A nanobody against a DUF3052 domain-containing protein

The target, a DUF3052 domain-containing protein from the Terrabacteria group: MDASVIKKLQFKSGTKAAVLNAPPGYVDESIPVSESLTGAAGQSLDFVQVFVRNAGDLARVIPEVQKALKHDGLLWISYPKGSSKVKTDLNRDILWKEMEQYHLLGVSLVSIDETWSAMRFRPADKVGSSP

The starting nanobody: ELQLVESGGGLVQAGGSLTVSCAASGRTFGIYAEGWSRQAPGKERELVAGITRSGRKFYADTVKGRFTISRDNAKNTLYLQMNSLKPEDTAMYYCAAVAFVDEDGLEAYWGQGTQVTVSG

The two are predicted to dock like this:
């Protein structure tokens, strides 16, 4: 995760953070993040980024993320771009719709690299309440 | 870009009803969610109701059972039906939308507001 990506994802120094299922080389020792949700009980995390490759990955991981992440903590879902060669049943529209069942609404979309996009999700009760 | 214009606000007596509307116009790349927030003098803006592209609706606890959000896609208009109005519902009511502006841009938009005043 380089400096440009850190800024795009609103990652701040001192953040209790997890990055799950990242591609090789994305997480390095210079960035203090966990690669698992172990020890994050009680919604203690400020930031979670999850790399997903298909809709099945969402169903597996999102309930556990909701137990670990603070209410309205930073949640980024990274998924393969349509221009990548990664086979997937996800795209921008499908991901946005699939997250509705968890009461999470997409509010921002950024490019990570040539392969990956990331969408920020917020609890539905937080989206319409601020300009 | 996307513009939101509220209308239908006004003065109404407690126990009465009022419908506010939000007309959307301008360039659109797809609206994913829309909603209503309100702000009373000296208070923070709060969510009132929202509706997603798929039709899922959500409401603040303070308005459940009294307010109904709906959308007319043919008219590109969002509605908030407010029944059993109370003086504490007095506020400026703002329409909001979450929409794509380009490949990488998912942005929130909101209008100028319409005043609802509940007397009595």

The target site combined strand residues, including L105 to L109 and M119, with helical residues such as R92, D93, W96, E100 and V127. Binding changes and structures alike came from computation, not measurement. Numbering is sequential along each chain, with no antibody scheme. Each candidate was a mutant of the best nanobody so far, called the parent.

The first candidate carried V98->I in CDR3, where valine grazed target G106, V107 and V127. Relative to the parent, the mutation was predicted to favor complex formation, and it was kept. Isoleucine grazed the same residues, so the contacts did not explain the gain.

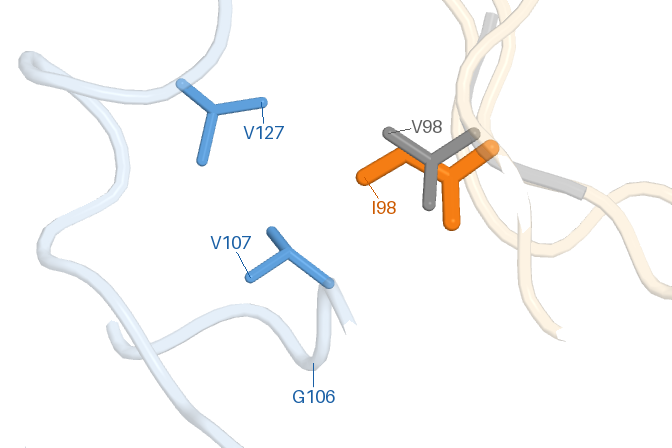
V98->I beside target G106, V107 and V127, with the old side chain gray, the new one orange and target residues blue. The close-ups each come from a single predicted structure, whose polar contacts are dashed; the text follows the consensus of the predictions, so the two can differ.

F100->Y added a hydroxyl to a CDR3 ring that rested against target R92 and L109. Following this mutation, the target was expected to be bound far worse. Tyrosine stayed against R92 and hydrogen-bonded to target D93, but left L109. That nonpolar contact probably mattered more than the new bond and the contacts gained by binder R56 and I98.

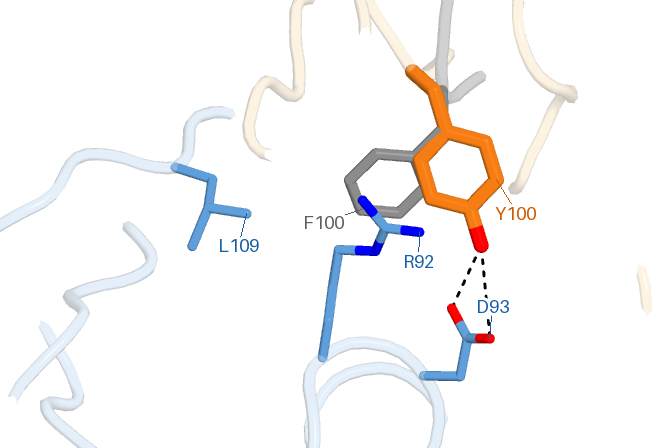
F100->Y with target R92, D93 and L109.

T52->W replaced a CDR2 threonine that touched target W96 and hydrogen-bonded to target E100. The parent remained by far the better predicted binder. The candidate could not be placed reliably, perhaps because an indole was too large for the space threonine had filled.

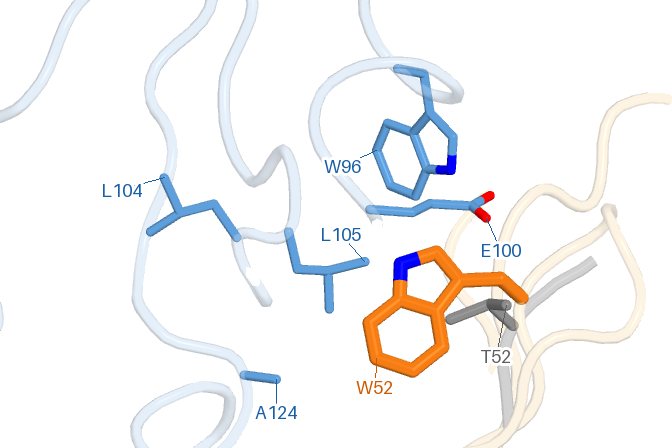
T52->W with target W96, E100 and L105.

E103->K and L106->R came together in CDR3. The glutamate's backbone had hydrogen-bonded to target R92, while leucine lay across target G106, V107, S108 and M119. The pair was predicted to strongly disfavor complex formation, and no dependable pose emerged. Placing a charge on a largely nonpolar patch was a plausible cause, but the two effects could not be separated.

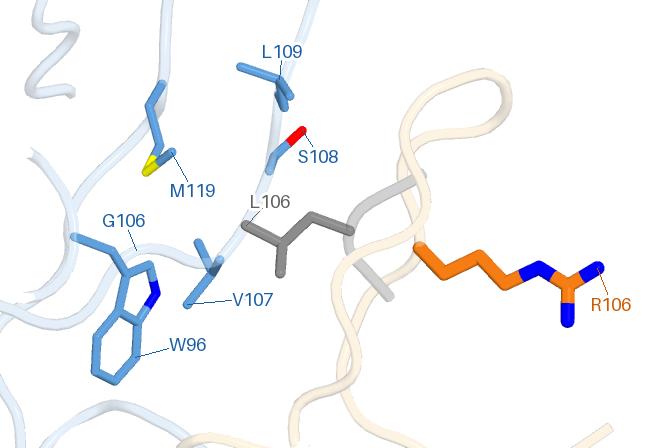
L106->R, laid onto the parent's pose, with target W96, G106 to L109 and M119.

Y32->A removed a CDR1 ring that contacted target D93 and W96 and hydrogen-bonded to D93. Afterward, the target was expected to be bound better, and this candidate became the parent. Alanine still touched W96, and the backbone of binder D102 gained a hydrogen bond to target R92. The smaller residue may have let CDR3 settle against the helix.

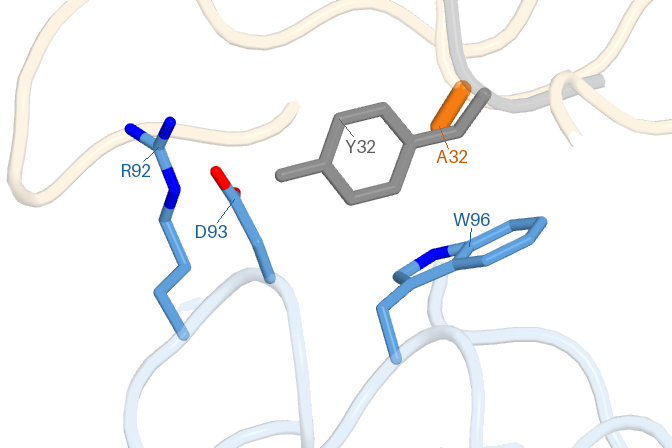
Y32->A with target R92, D93 and W96.

L106->W enlarged the leucine covering target G106 to S108 and M119. In the prediction, the parent was much the better binder. No convincing arrangement was found for the candidate, suggesting that tryptophan did not fit against the strands.

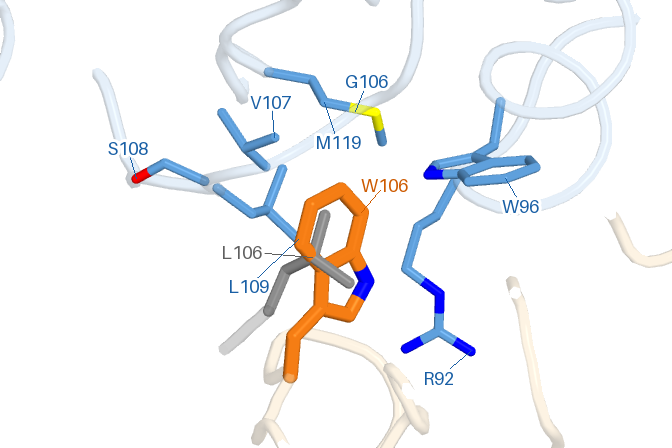
L106->W with target R92, W96, G106 to L109 and M119.

The next candidate combined F29->S in CDR1 with F58->Y in CDR2. F29 had no lasting target contact, whereas F58 leaned on target L105 and A124. Together the mutations were predicted to favor complex formation, and both were carried forward. Serine made no stable contact and tyrosine kept the same partners, leaving the gain unexplained and attributable to neither alone.

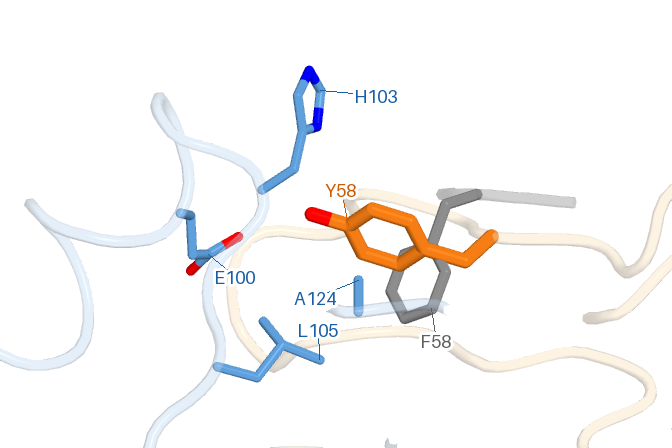
F58->Y with target E100, H103, L105 and A124.

L106->F put a ring in place of the leucine, which by now also reached target L109. Following the mutation, modelled binding was far worse. Phenylalanine retained all of leucine's partners and added target W96, so lost contacts were not the explanation. A flat, rigid ring may have fitted this surface less comfortably than a branched chain.

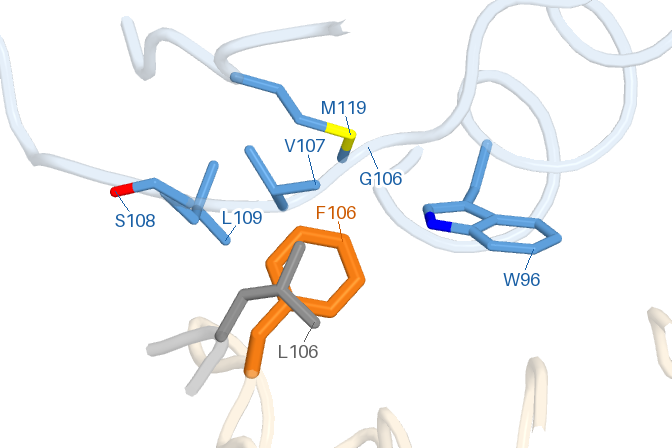
L106->F with target W96, G106 to L109 and M119.

A108->I changed a CDR3 alanine that had no consistent contact with the target. The candidate was predicted to outperform the parent as a binder, and replaced it. Isoleucine reached target V107, probably burying nonpolar surface that alanine was too short to cover.

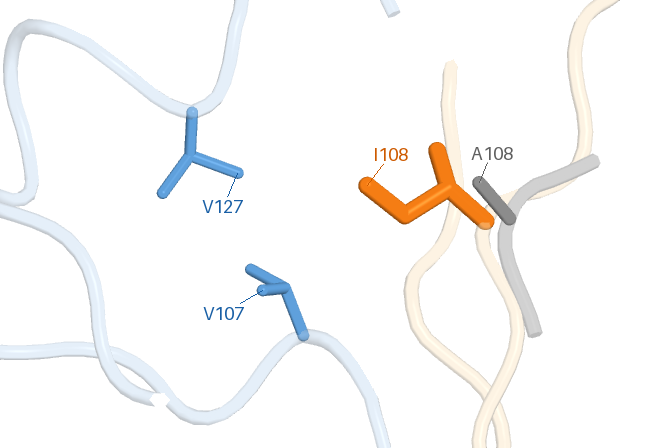
A108->I with target V107 and V127.

F100->K exchanged the ring, now nestled against target R92, W96, L109 and M119, for a flexible cation. Relative to the parent, it was computed to strongly disfavor complex formation. Lysine held no steady contact, and binder I98 lost its hold on target V127. Lysine probably covered the nonpolar surface poorly and may have been repelled by R92.

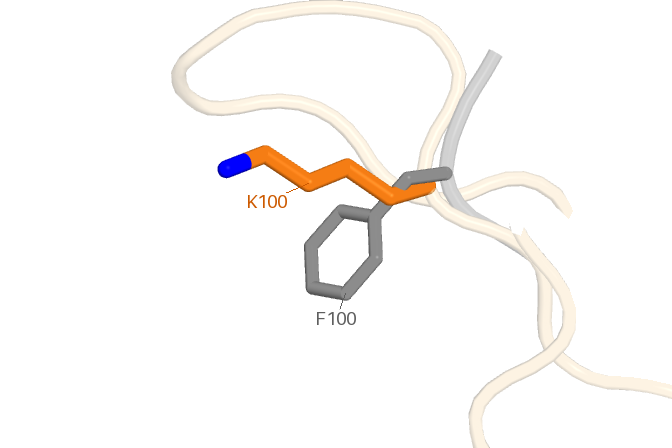
F100->K, with the parent laid onto the new pose and no target residue near enough to draw.

S54->A removed a CDR2 hydroxyl that hydrogen-bonded to target E100. The target was expected to be bound about as well as by the parent, which was retained. Alanine only brushed E100, so the bond apparently added little, as is common where water can substitute.

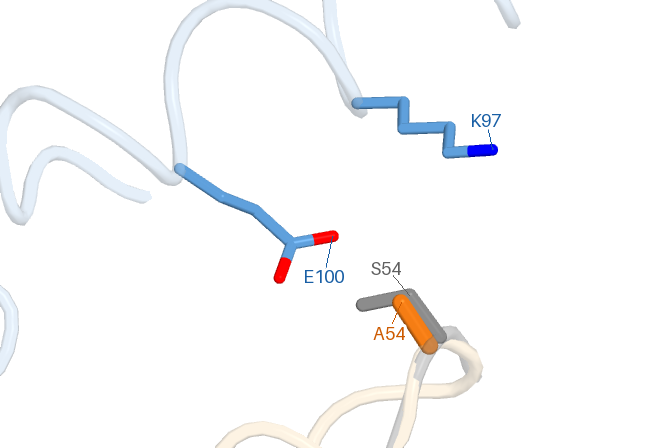
S54->A with target K97 and E100.

S54->R gave that same partner of target E100 a long, positive side chain. The parent stayed the better predicted binder. Arginine merely skimmed target K97 and E100, without forming a salt bridge. Since alanine was tolerated, bulk or charge near K97 was a likelier cause than the missing hydroxyl.

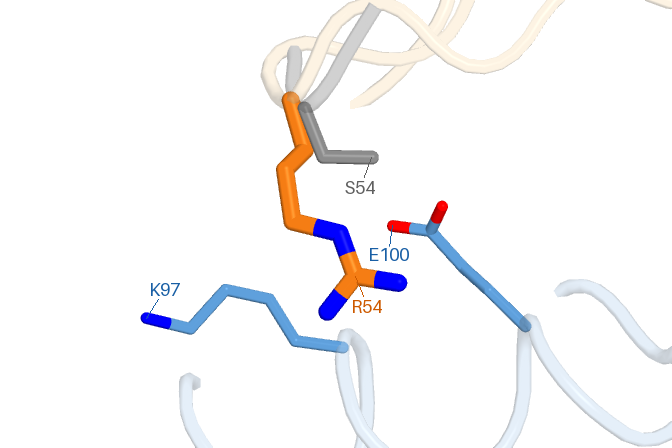
S54->R with target K97 and E100.

L106->D placed a carboxylate where leucine covered target G106 to L109 and M119. It was predicted to weigh heavily against complex formation. The pose was uncertain, but stripping water from a charge at this patch would probably be costly.

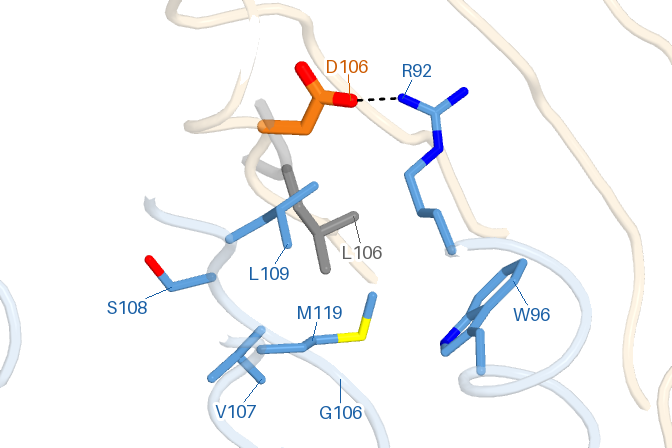
L106->D with target R92, W96, G106 to L109 and M119.

L106->W was then tried on the updated parent, replacing the same contacts with the target's strands. Following it, the target was expected to be bound far worse. Again no reliable pose emerged, so the intervening mutations had apparently made no room for an indole.

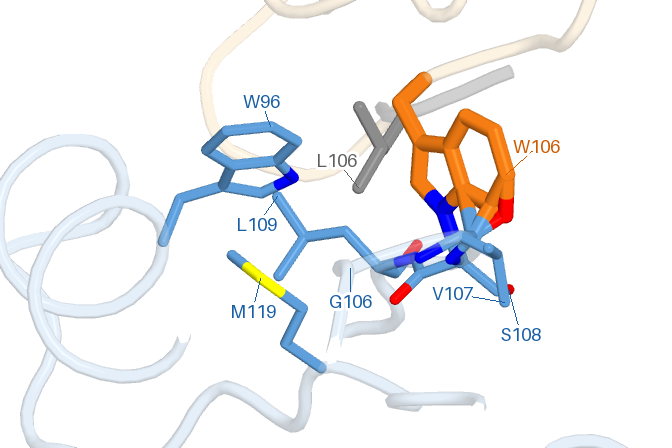
L106->W with target W96, G106 to L109 and M119.

I108->V shortened the side chain resting on target V107. The candidate roughly matched the parent as a predicted binder, and isoleucine stayed. Valine still reached V107, while binder I98 gained contact with target L105 and V107. Either branched side chain seemed sufficient.

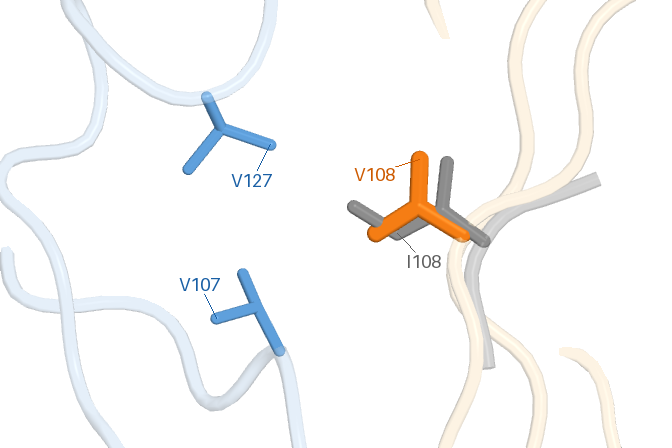
I108->V with target V107 and V127.

F100->H put a smaller, polar ring where phenylalanine met target R92, W96, L109 and M119. Relative to the parent, modelled complex formation was strongly disfavored. Histidine touched and hydrogen-bonded to R92 but lost the other partners, and binder I98 lost its packing against target V127. As with tyrosine, a polar bond seemed a poor exchange for nonpolar contact.

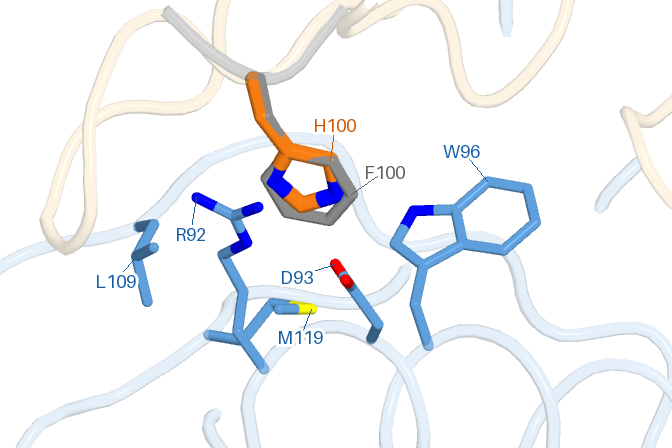
F100->H with target R92, D93, W96, L109 and M119.

E34->T in CDR1 accompanied E103->D in CDR3. E34 had no persistent target contact, and E103 lightly touched target G82, R92 and L109. Following both, predicted binding was about the same, and neither was kept. Threonine found no steady partner, while aspartate formed a salt bridge with R92. That bridge may have been worth little, or been offset by the other mutation.

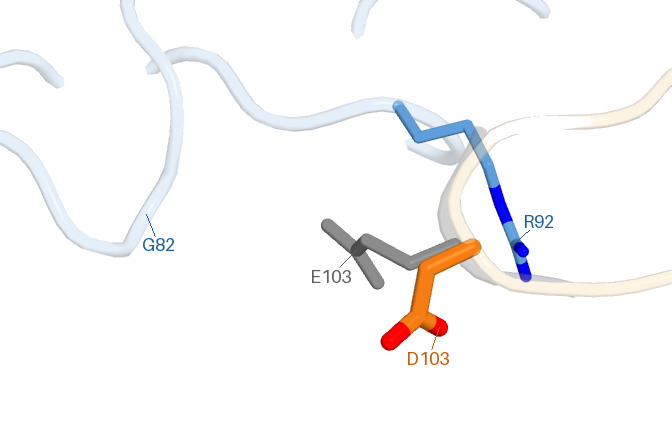
E103->D with target G82 and R92.

L106->S substituted a small polar residue for the leucine spanning target G106 to L109 and M119. The parent was predicted to be by far the better binder. Serine only grazed S108 and L109, and binder D102 lost its backbone bond to target R92. New contacts from binder I98 to target V107 and binder E103 to target S117 apparently could not make up for leucine's close nonpolar fit.

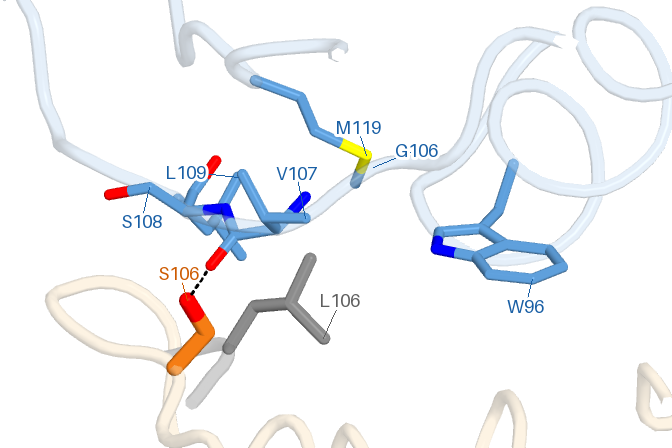
L106->S with target W96, G106 to L109 and M119.

The best design of the series carried F29->S, Y32->A, F58->Y, V98->I and A108->I. It was predicted to bind far better than the start, with a confidently modelled interface.

Its sequence: ELQLVESGGGLVQAGGSLTVSCAASGRTSGIAAEGWSRQAPGKERELVAGITRSGRKYYADTVKGRFTISRDNAKNTLYLQMNSLKPEDTAMYYCAAIAFVDEDGLEIYWGQGTQVTVSG

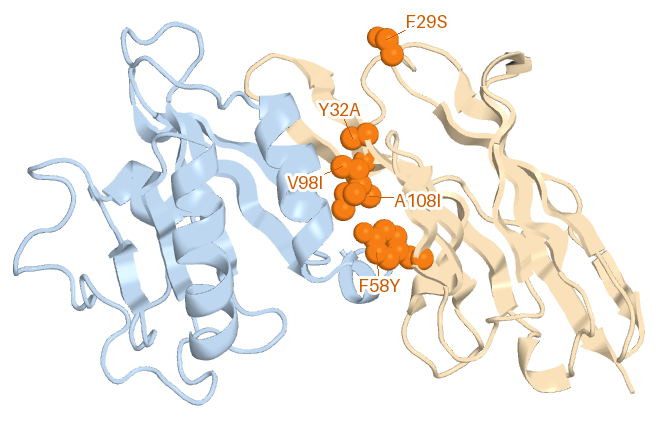
The final complex, with the target pale blue, the binder pale orange and side chains that differ from the start as orange spheres.

The predictions favored a binder built around two nonpolar CDR3 residues: F100 against target R92, W96, L109 and M119, and L106 across target G106 to L109 and M119. Shape seemed to matter as much as hydrophobicity. Polar rings or lysine at binder position 100, and aromatic, charged or small polar residues at 106, all carried large predicted penalties.

Around that core, the predictions favored isoleucine at binder position 98 near target V127, isoleucine or valine at 108 against target V107, and alanine over tyrosine at 32 beside target W96. Binder S29 and Y58 were supported only as a pair. Facing target E100, the preference was for compact residues, with threonine rather than tryptophan at binder position 52 and serine or alanine rather than arginine at 54. Added hydrogen bonds were not favored when they came at the expense of the core's nonpolar contacts.